A binder at this site on a DUF4265 domain-containing protein from Pseudomonadota had to meet several chemical demands at once: a strand offering backbone hydrogen bonds, many acidic side chains that are costly to remove from water, and hydrophobic patches among them.

Target sequence: MEDHVKIYFEIPSSDSEEMEIESVWAIPHGEGFKLDNIPFYAKSVSLGDVVSANEVDGCLYVDELLKPSGHSTVRLWFANEKDVQAVRAELKAMGCDSEISDQPRLVSVDIPSSVKYEKIKEYLDAGEADGKWDYQEACLGFL

Starting minibinder, 64 residues: RLSLRRRLRIAARRVIRKRIKEQGFQNLHIIRVRVKRKKRGFHVSYFVRFRKTGEERAFEFDLN

The predicted pose of the binder on its target:
Amino acid sequence: MEDHVKIYFEIPSSDSEEMEIESVWAIPHGEGFKLDNIPFYAKSVSLGDVVSANEVDGCLYVDELLKPSGHSTVRLWFANEKDVQAVRAELKAMGCDSEISDQPRLVSVDIPSSVKYEKIKEYLDAGEADGKWDYQEACLGFL
Amino acid sequence: RLSLRRRLRIAARRVIRKRIKEQGFQNLHIIRVRVKRKKRGFHVSYFVRFRKTGEERAFEFDLN
């Protein structure tokens, strides 16, 4: 899309000798930018959120959340990369799109507000109990 | 005199400007830039995925 821009997010890290930055696609939207891919590492943001950004040397670095979309984001760390495609299909059948990160075992999942989060959480808890993945609730849009 | 966190941020932003913005990579998707302190300077790595083709590339190098 010709109107897409990249918004850069500093990724939270416990390692004080390291800095990580993720880019997230966005579309200009009012006074800010509407996120247009599922973030893999940035915390407390979801697909469709509108954020502000500060321009530094022509690059946009995230500033503030302006308007939450109501979507949630969870991240799955798979024990076995070979399970990724099947699980993504199951999540899609429940109304949740997903994207595979730069790390093949890390998958980010979008949960729209129209999808009942409790149903997704039950699915995620079951797989975690079976040792198929660990998961993290990166952003819960219904709170 | 700058804190380590500020120096890491400056290095990361320089990489984003020099390798990504100035090279006009509008088709890049999923750019994770990592900058890690070394005894002298920084080690940099970043990962890109081209939107149209799905091609993936990883780059790494040292900065002083």
């Amino acid at each position: 899309m010709e109107d897409h821009v990249k918004i850069y997010f500093e990724i939270p890290s416990s390692d004080s000798e390291e800095m990580e930055i993720e880019s997230v696609w966005a579309i200009p939207h009012g006074e800010g930018f509407k996120l247009d891919n599922i973030p893999f590492y940035a915390k407390s943001v979801s697909l469709g959120d509108v954020v502000s950004a500060n321009e530094v040397d022509g690059c946009l670095y995230v500033d503030e959340l302006l308007k939450p979309s109501g979507h949630s984001t969870v991240r799955l760390w798979f024990a076995n990369e070979k399970d990724v495609q099947a699980v993504r299909a199951e999540l899609k059948a429940m109304g949740c799109d997903s994207e595979i990160s730069d790390q093949p075992r890390l998958v980010s999942v979008d949960i729209p507000s129209s999808v009942k989060y409790e149903k997704i959480k039950e699915y995620l808890d079951a797989g975690e109990a079976d040792g198929k993945w660990d998961y993290q609730e990166a952003c819960l849009g219904f709170l | 005199r700058l804190s380590l966190r500020r120096r890491l941020r400056i290095a990361a932003r320089r990489v984003i400007r020099k390798r990504i913005k100035e090279q006009g990579f509008q088709n890049l998707h999923i750019i994770r830039v990592r900058v890690k302190r070394k005894k002298r300077g920084f080690h940099v790595s970043y990962f890109v995925r081209f939107r149209k083709t799905g091609e993936e590339r990883a780059f790494e190098f040292d900065l002083n």

All structures and outcomes below were computed rather than measured, and real binding may differ. Each trial modified the best design so far, termed the template.

## Trial 1: positions 8 and 36

Leucine 8 to glutamine with lysine 36 to arginine was predicted to render the binder much less sticky toward the target. In the binder's helix, Leu8 had rested against target Glu17, Glu18 and Met19; glutamine kept the Met19 contact and hydrogen-bonded to the Glu17 backbone. On the binder's first strand, position 36 lost its salt bridge to target Asp15. The new hydrogen bond apparently did not repay these losses.

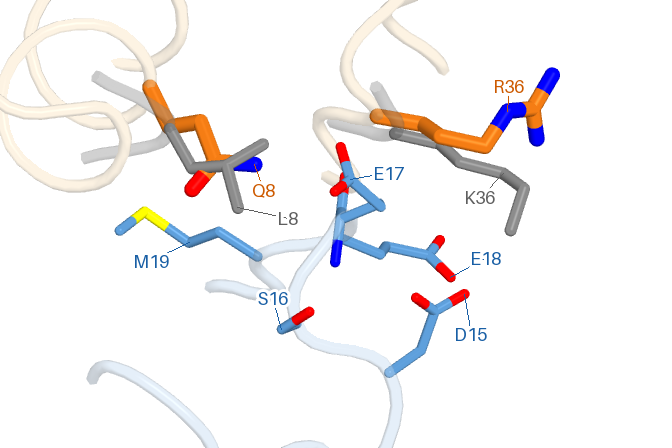
Leucine 8 to glutamine and lysine 36 to arginine, with old side chains gray, new ones orange and target Asp15 through Met19 blue. Only one of the repeated predictions is pictured each time, with dashes for its possible hydrogen bonds; the description keeps to bonds found in a majority of the models.

## Trial 2: positions 8, 13, 35 and 36

With leucine 8 to methionine, arginine 13 to lysine, valine 35 to methionine and lysine 36 to arginine, predicted binding suffered greatly. In the template, Arg13 lay against target Tyr61, and Val35 paired with the backbone of target Met19. The variant could not be placed reliably, so its contacts offered no explanation.

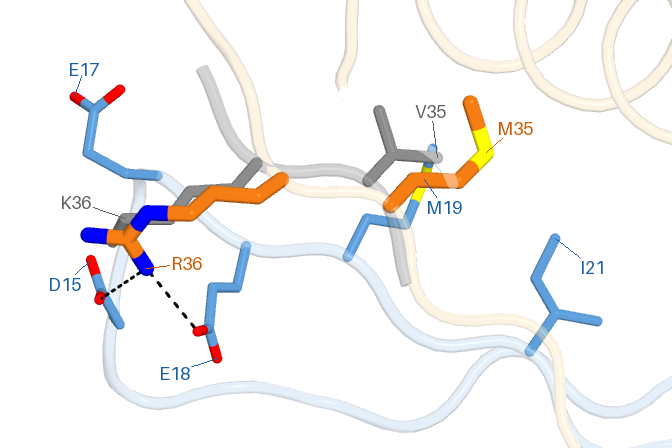
Valine 35 to methionine and lysine 36 to arginine, near target Asp15, Met19 and Ile21.

## Trial 3: positions 30 and 56

For isoleucine 30 to leucine with glutamate 56 to aspartate, the predicted outcome was a large gain of affinity, and this design became the template. On the first strand, Ile30 had touched target Phe40. Leu30 instead met target Tyr8 and formed backbone hydrogen bonds with target Ser23, while binder Ile31 moved onto Phe40 and Asp102. Position 56, on the third strand, made no lasting contact, so leucine's different branching was the likelier, though unisolated, cause.

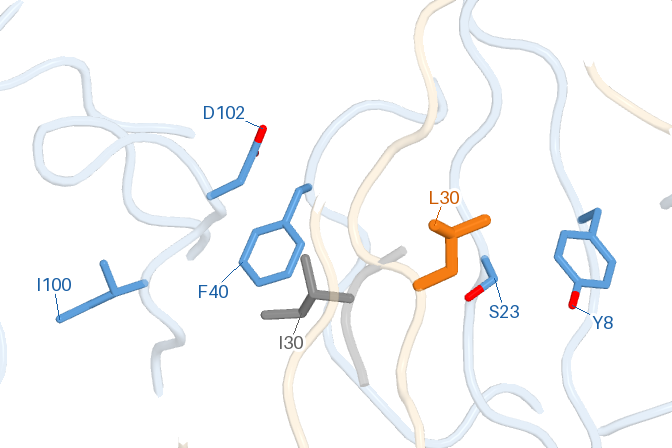
Isoleucine 30 to leucine, among target Tyr8, Ser23, Phe40 and Asp102.

## Trial 4: positions 8 and 25

Leucine 8 to glutamine with phenylalanine 25 to glutamate left the modelled binder far less sticky. In the binder's loop, Phe25 had only grazed target Lys6, whereas Glu25 formed a salt bridge with it. Gln8 again exchanged packing on target Glu17 and Glu18 for a hydrogen bond, suggesting that a polar side chain fitted poorly there.

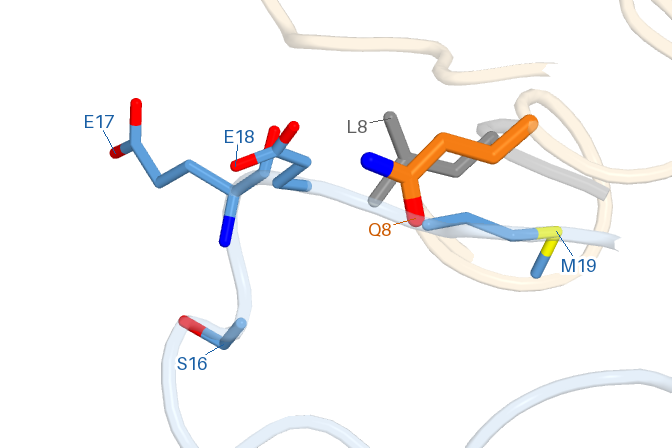
Leucine 8 to glutamine, beside target Glu17, Glu18 and Met19.

## Trial 5: positions 12, 16, 35 and 36

With alanine 12 to lysine, isoleucine 16 to leucine, valine 35 to leucine and lysine 36 to glycine, computed binding suffered severely. Binder Ala12 and Ile16 had both covered target Ile21. No dependable arrangement emerged for the variant, so crowding by lysine and loosening of the strand by glycine remained conjectures.

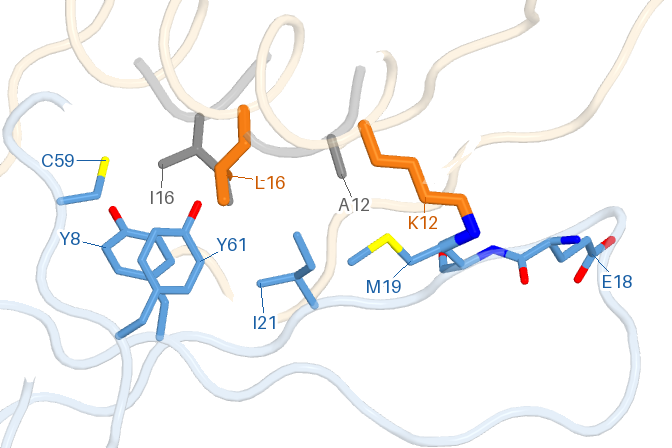
Isoleucine 16 to leucine and alanine 12 to lysine, near target Tyr8, Ile21 and Tyr61.

## Trial 6: positions 4, 25, 30 and 37

For leucine 4 to isoleucine, phenylalanine 25 to aspartate, leucine 30 to tyrosine and arginine 37 to glutamate, the prediction was essentially no change in affinity, and the template was retained. Tyr30 gave up target Tyr8 but lay against Glu22, Ser23 and Phe40, and the Asp25 backbone bonded to target Lys6. Ile4 and Glu37 preserved packing and backbone pairing, respectively, with target Glu17. Such pairing needs no particular side chain, which may explain the tolerated charge reversal.

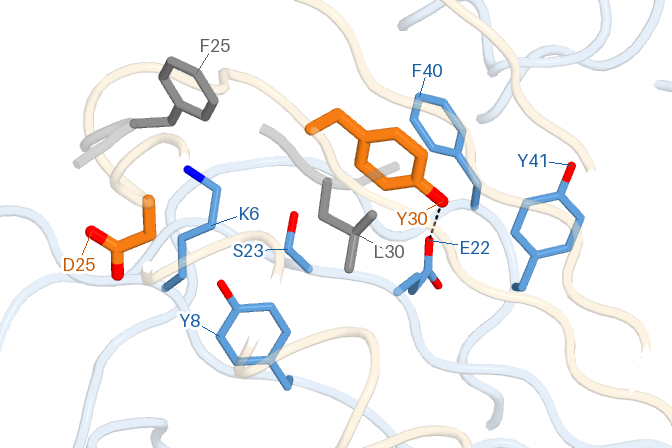
Leucine 30 to tyrosine and phenylalanine 25 to aspartate, with target Lys6, Glu22, Ser23 and Phe40.

## Trial 7: positions 7 and 32

Arginine 7 to tyrosine with arginine 32 to leucine was expected to make the binder much less sticky. Helix position 7 made no persistent contact in either form. On the first strand, Arg32 had formed salt bridges with target Glu20 and Asp102. Leucine still touched Glu20 and Tyr41 but offered no charge, plausibly leaving the acids uncompensated.

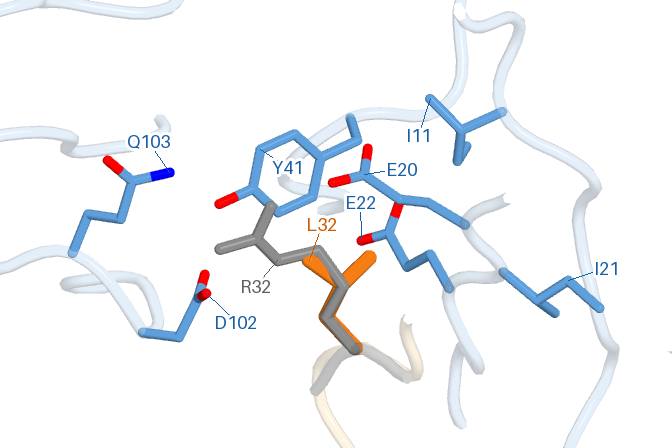
Arginine 32 to leucine, among target Glu20, Tyr41 and Asp102.

## Trial 8: positions 12 and 13

With alanine 12 to glutamate and arginine 13 to glycine, predicted binding fell sharply. Position 12 moved from target Ile21 to Tyr8, position 13 lost target Tyr61, and binder Leu4 and Leu8 left target Glu17. A charge beside a hydrophobic patch, together with a helix-weakening glycine, probably displaced the helix.

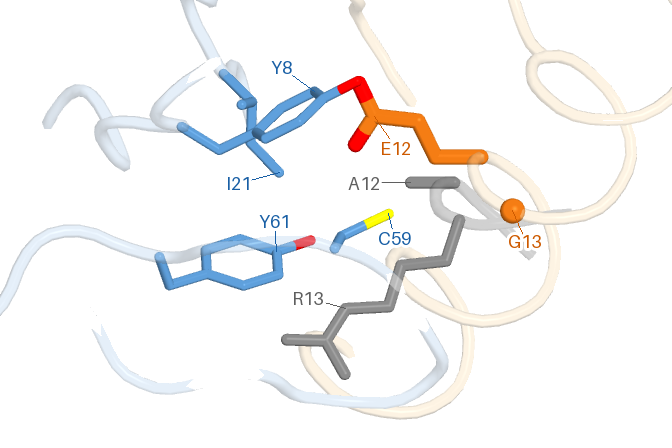
Alanine 12 to glutamate and arginine 13 to glycine near target Tyr8, Ile21 and Tyr61, with the old binder overlaid on the new pose.

## Trial 9: positions 5 and 8

For arginine 5 to tyrosine with leucine 8 to methionine, the computed outcome was a large loss of affinity. In the template helix, Arg5 touched target Met19, and Leu8 touched target Glu17 and Glu18. The variant's placement was too uncertain to show what replaced these contacts.

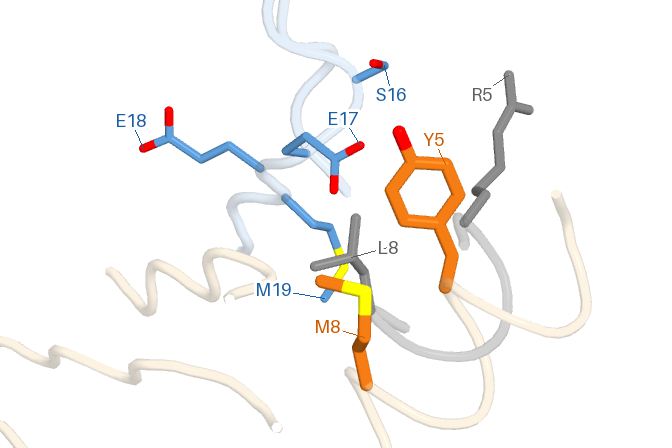
Arginine 5 to tyrosine and leucine 8 to methionine, beside target Ser16 through Met19.

## Trial 10: positions 17 and 27

Arginine 17 to tyrosine with asparagine 27 to isoleucine rendered the binder far less sticky in the prediction. On the helix, Tyr17 still lay against target Asp57 but lacked arginine's salt bridge. In the loop, Ile27 lost asparagine's marginal contact with target Trp25. Either the missing charge or an altered loop could have been responsible.

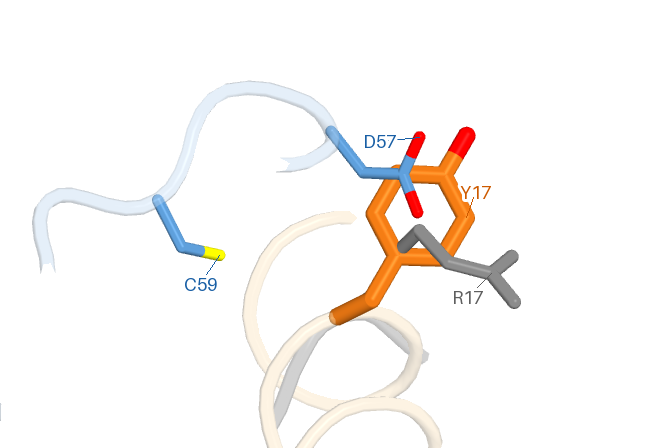
Arginine 17 to tyrosine, near target Asp57 and Cys59.

## Trial 11: positions 23, 25, 36 and 42

With glutamine 23 to tyrosine, phenylalanine 25 to glutamate, lysine 36 to arginine and phenylalanine 42 to leucine, predicted binding improved, and all four substitutions entered the template. Where Phe25 had brushed target Lys6, Glu25 settled against Lys6 and Tyr8 and hydrogen-bonded to the latter. Arg36 maintained contact with target Glu18, while positions 23 and 42 had no steady partner. The contacts pointed to Glu25, although it was not isolated and had not offset Gln8 in trial 4.

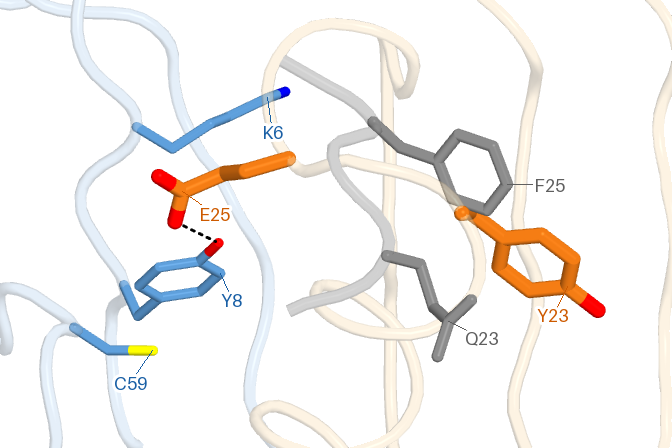
Phenylalanine 25 to glutamate and glutamine 23 to tyrosine, with target Lys6, Tyr8 and Cys59.

## Trial 12: positions 17, 26, 28 and 32

For arginine 17 to isoleucine, glutamine 26 to glycine, leucine 28 to arginine and arginine 32 to lysine, the predicted outcome was a loss of affinity. Ile17 and Arg28 kept the existing contacts with target Asp57 and Lys6, and Lys32 kept the salt bridges but not the hydrogen bond to target Tyr41. Gly26 lost a bond to the backbone of target His4 and most contact with Trp25, possibly loosening the loop.

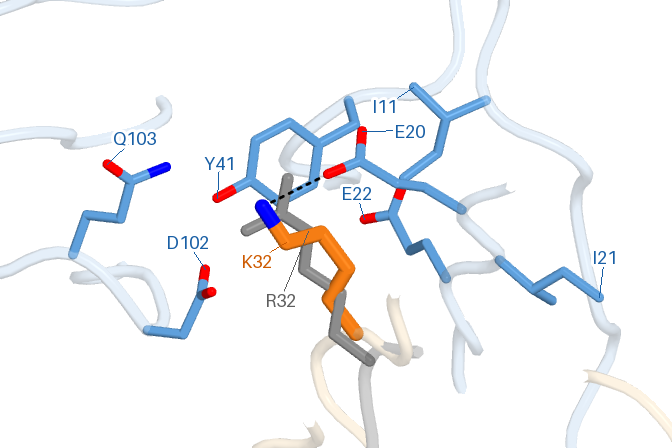
Arginine 32 to lysine, among target Glu20, Tyr41 and Asp102.

## Trial 13: positions 30 and 36

Leucine 30 to isoleucine with arginine 36 to lysine made the modelled binder much less sticky. In this template Leu30 lay against target Phe40 and Asp102; Ile30 instead made backbone bonds with target Ser23, and binder Glu25 lost its bond to target Tyr8. Position 36 still touched target Glu18. Together with trial 3, this suggested a preference for leucine over isoleucine, although no single contact explained both results.

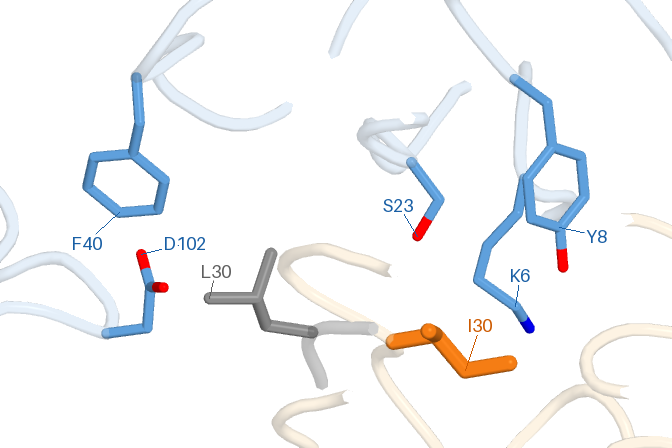
Leucine 30 to isoleucine, with target Tyr8, Ser23, Phe40 and Asp102.

## Trial 14: positions 35 and 47

With valine 35 to phenylalanine and phenylalanine 47 to lysine, expected binding suffered greatly. Phe35 kept its backbone pairing and added packing on target Met19 and Ile21, while second-strand Lys47 stayed on target Asp102 and bonded to its backbone. However, binder Ala12 lost Ile21, so the bulky ring may have pushed the helix aside.

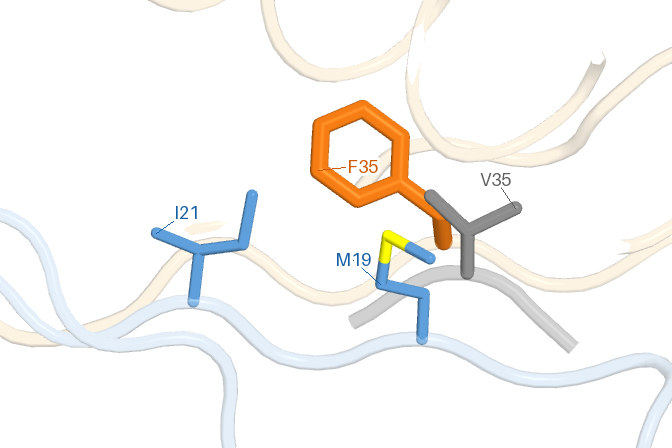
Valine 35 to phenylalanine, beside target Met19 and Ile21.

## Trial 15: positions 32 and 36

For arginine 32 to leucine with arginine 36 to lysine, the computed outcome was little change in affinity, and the template was kept. Lys36 stayed on target Glu18. Leu32 lost arginine's salt bridges but rested against target Glu22, Tyr41 and Asp102. Binder Arg34 took over the hydrogen bond to Tyr41 and the salt bridge to Asp102, which may explain the contrast with trial 7.

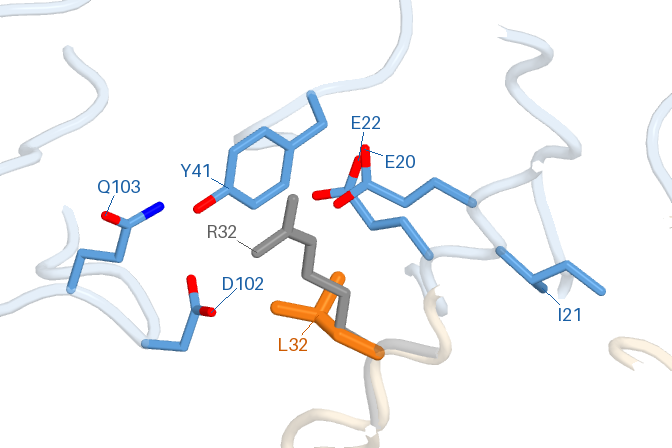
Arginine 32 to leucine, with target Glu20, Glu22, Tyr41 and Asp102.

## Trial 16: positions 28 and 36

Leucine 28 to tyrosine with arginine 36 to lysine was predicted to leave the binder less sticky. Tyr28 kept the loop's backbone bond to target Lys6 and also leaned on that residue, while Lys36 only skimmed target Glu17 and Glu18. Binder Glu25 lost its packing on Lys6 and its bond to target Tyr8, suggesting competition within the loop.

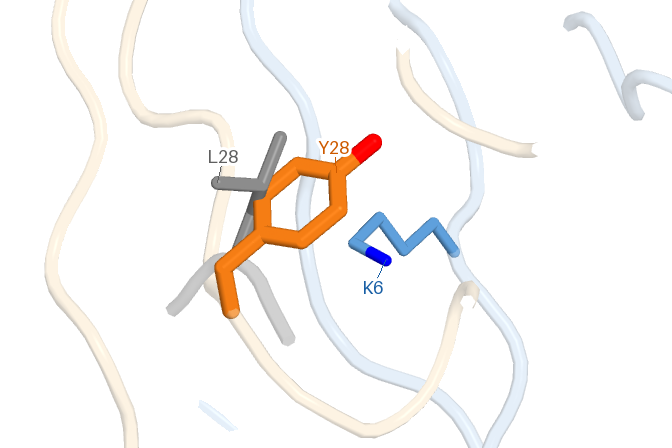
Leucine 28 to tyrosine, beside target Lys6.

## Trial 17: positions 9, 25, 33 and 47

With arginine 9 to serine, glutamate 25 to leucine, valine 33 to methionine and phenylalanine 47 to arginine, modelled binding suffered heavily. Ser9 replaced packing on target Glu10 with a hydrogen bond, Met33 added packing on target Ile21, and Arg47 remained on target Asp102. Leu25 could not reproduce glutamate's bond to target Tyr8, one possible cause among several.

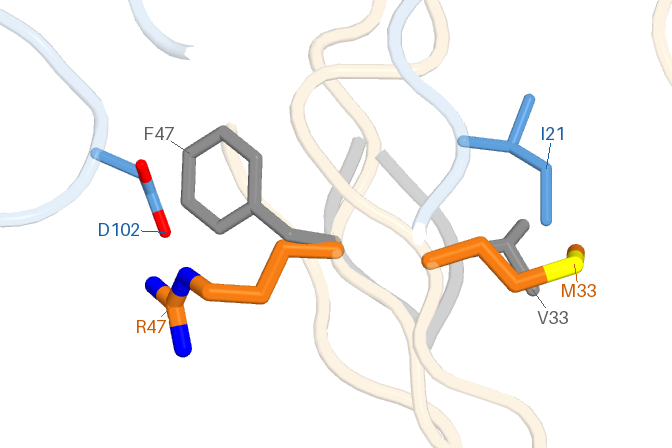
Valine 33 to methionine and phenylalanine 47 to arginine, near target Ile21 and Asp102.

## The best design and what the predictions favored

The design from trial 11 was the best overall, with predicted binding far better than at the start. It carried Leu30 and Asp56 from trial 3, plus Tyr23, Glu25, Arg36 and Leu42.

Final sequence: RLSLRRRLRIAARRVIRKRIKEYGEQNLHLIRVRVRRKKRGLHVSYFVRFRKTGEDRAFEFDLN

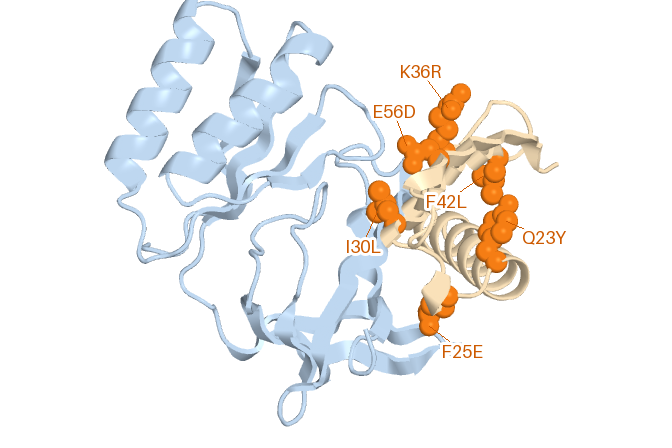
The final complex, with the target pale blue, the binder pale orange and side chains that differ from the start as orange spheres.

The predictions favored a binder strand whose residues 31, 33, 35 and 37 paired with the backbone of target Ser23, Ile21, Met19 and Glu17. Beside it, the helix presented nonpolar side chains: Leu8 against target Glu17 and Glu18, and small Ala12 with Ile16 over target Ile21. Binder position 30 favored leucine over isoleucine, with tyrosine tolerated. Target Asp102 appeared to want a positive partner, from binder position 32 or 34. The loop did best with Glu25 against target Lys6 and Tyr8, and Gln26 against target His4 and Trp25.

Because substitutions always came in groups, these preferences were inferences. On that basis, the predictions argued against replacing binder Leu8 or Arg17, placing a charge at position 12, enlarging Val35 or introducing glycine at interface positions.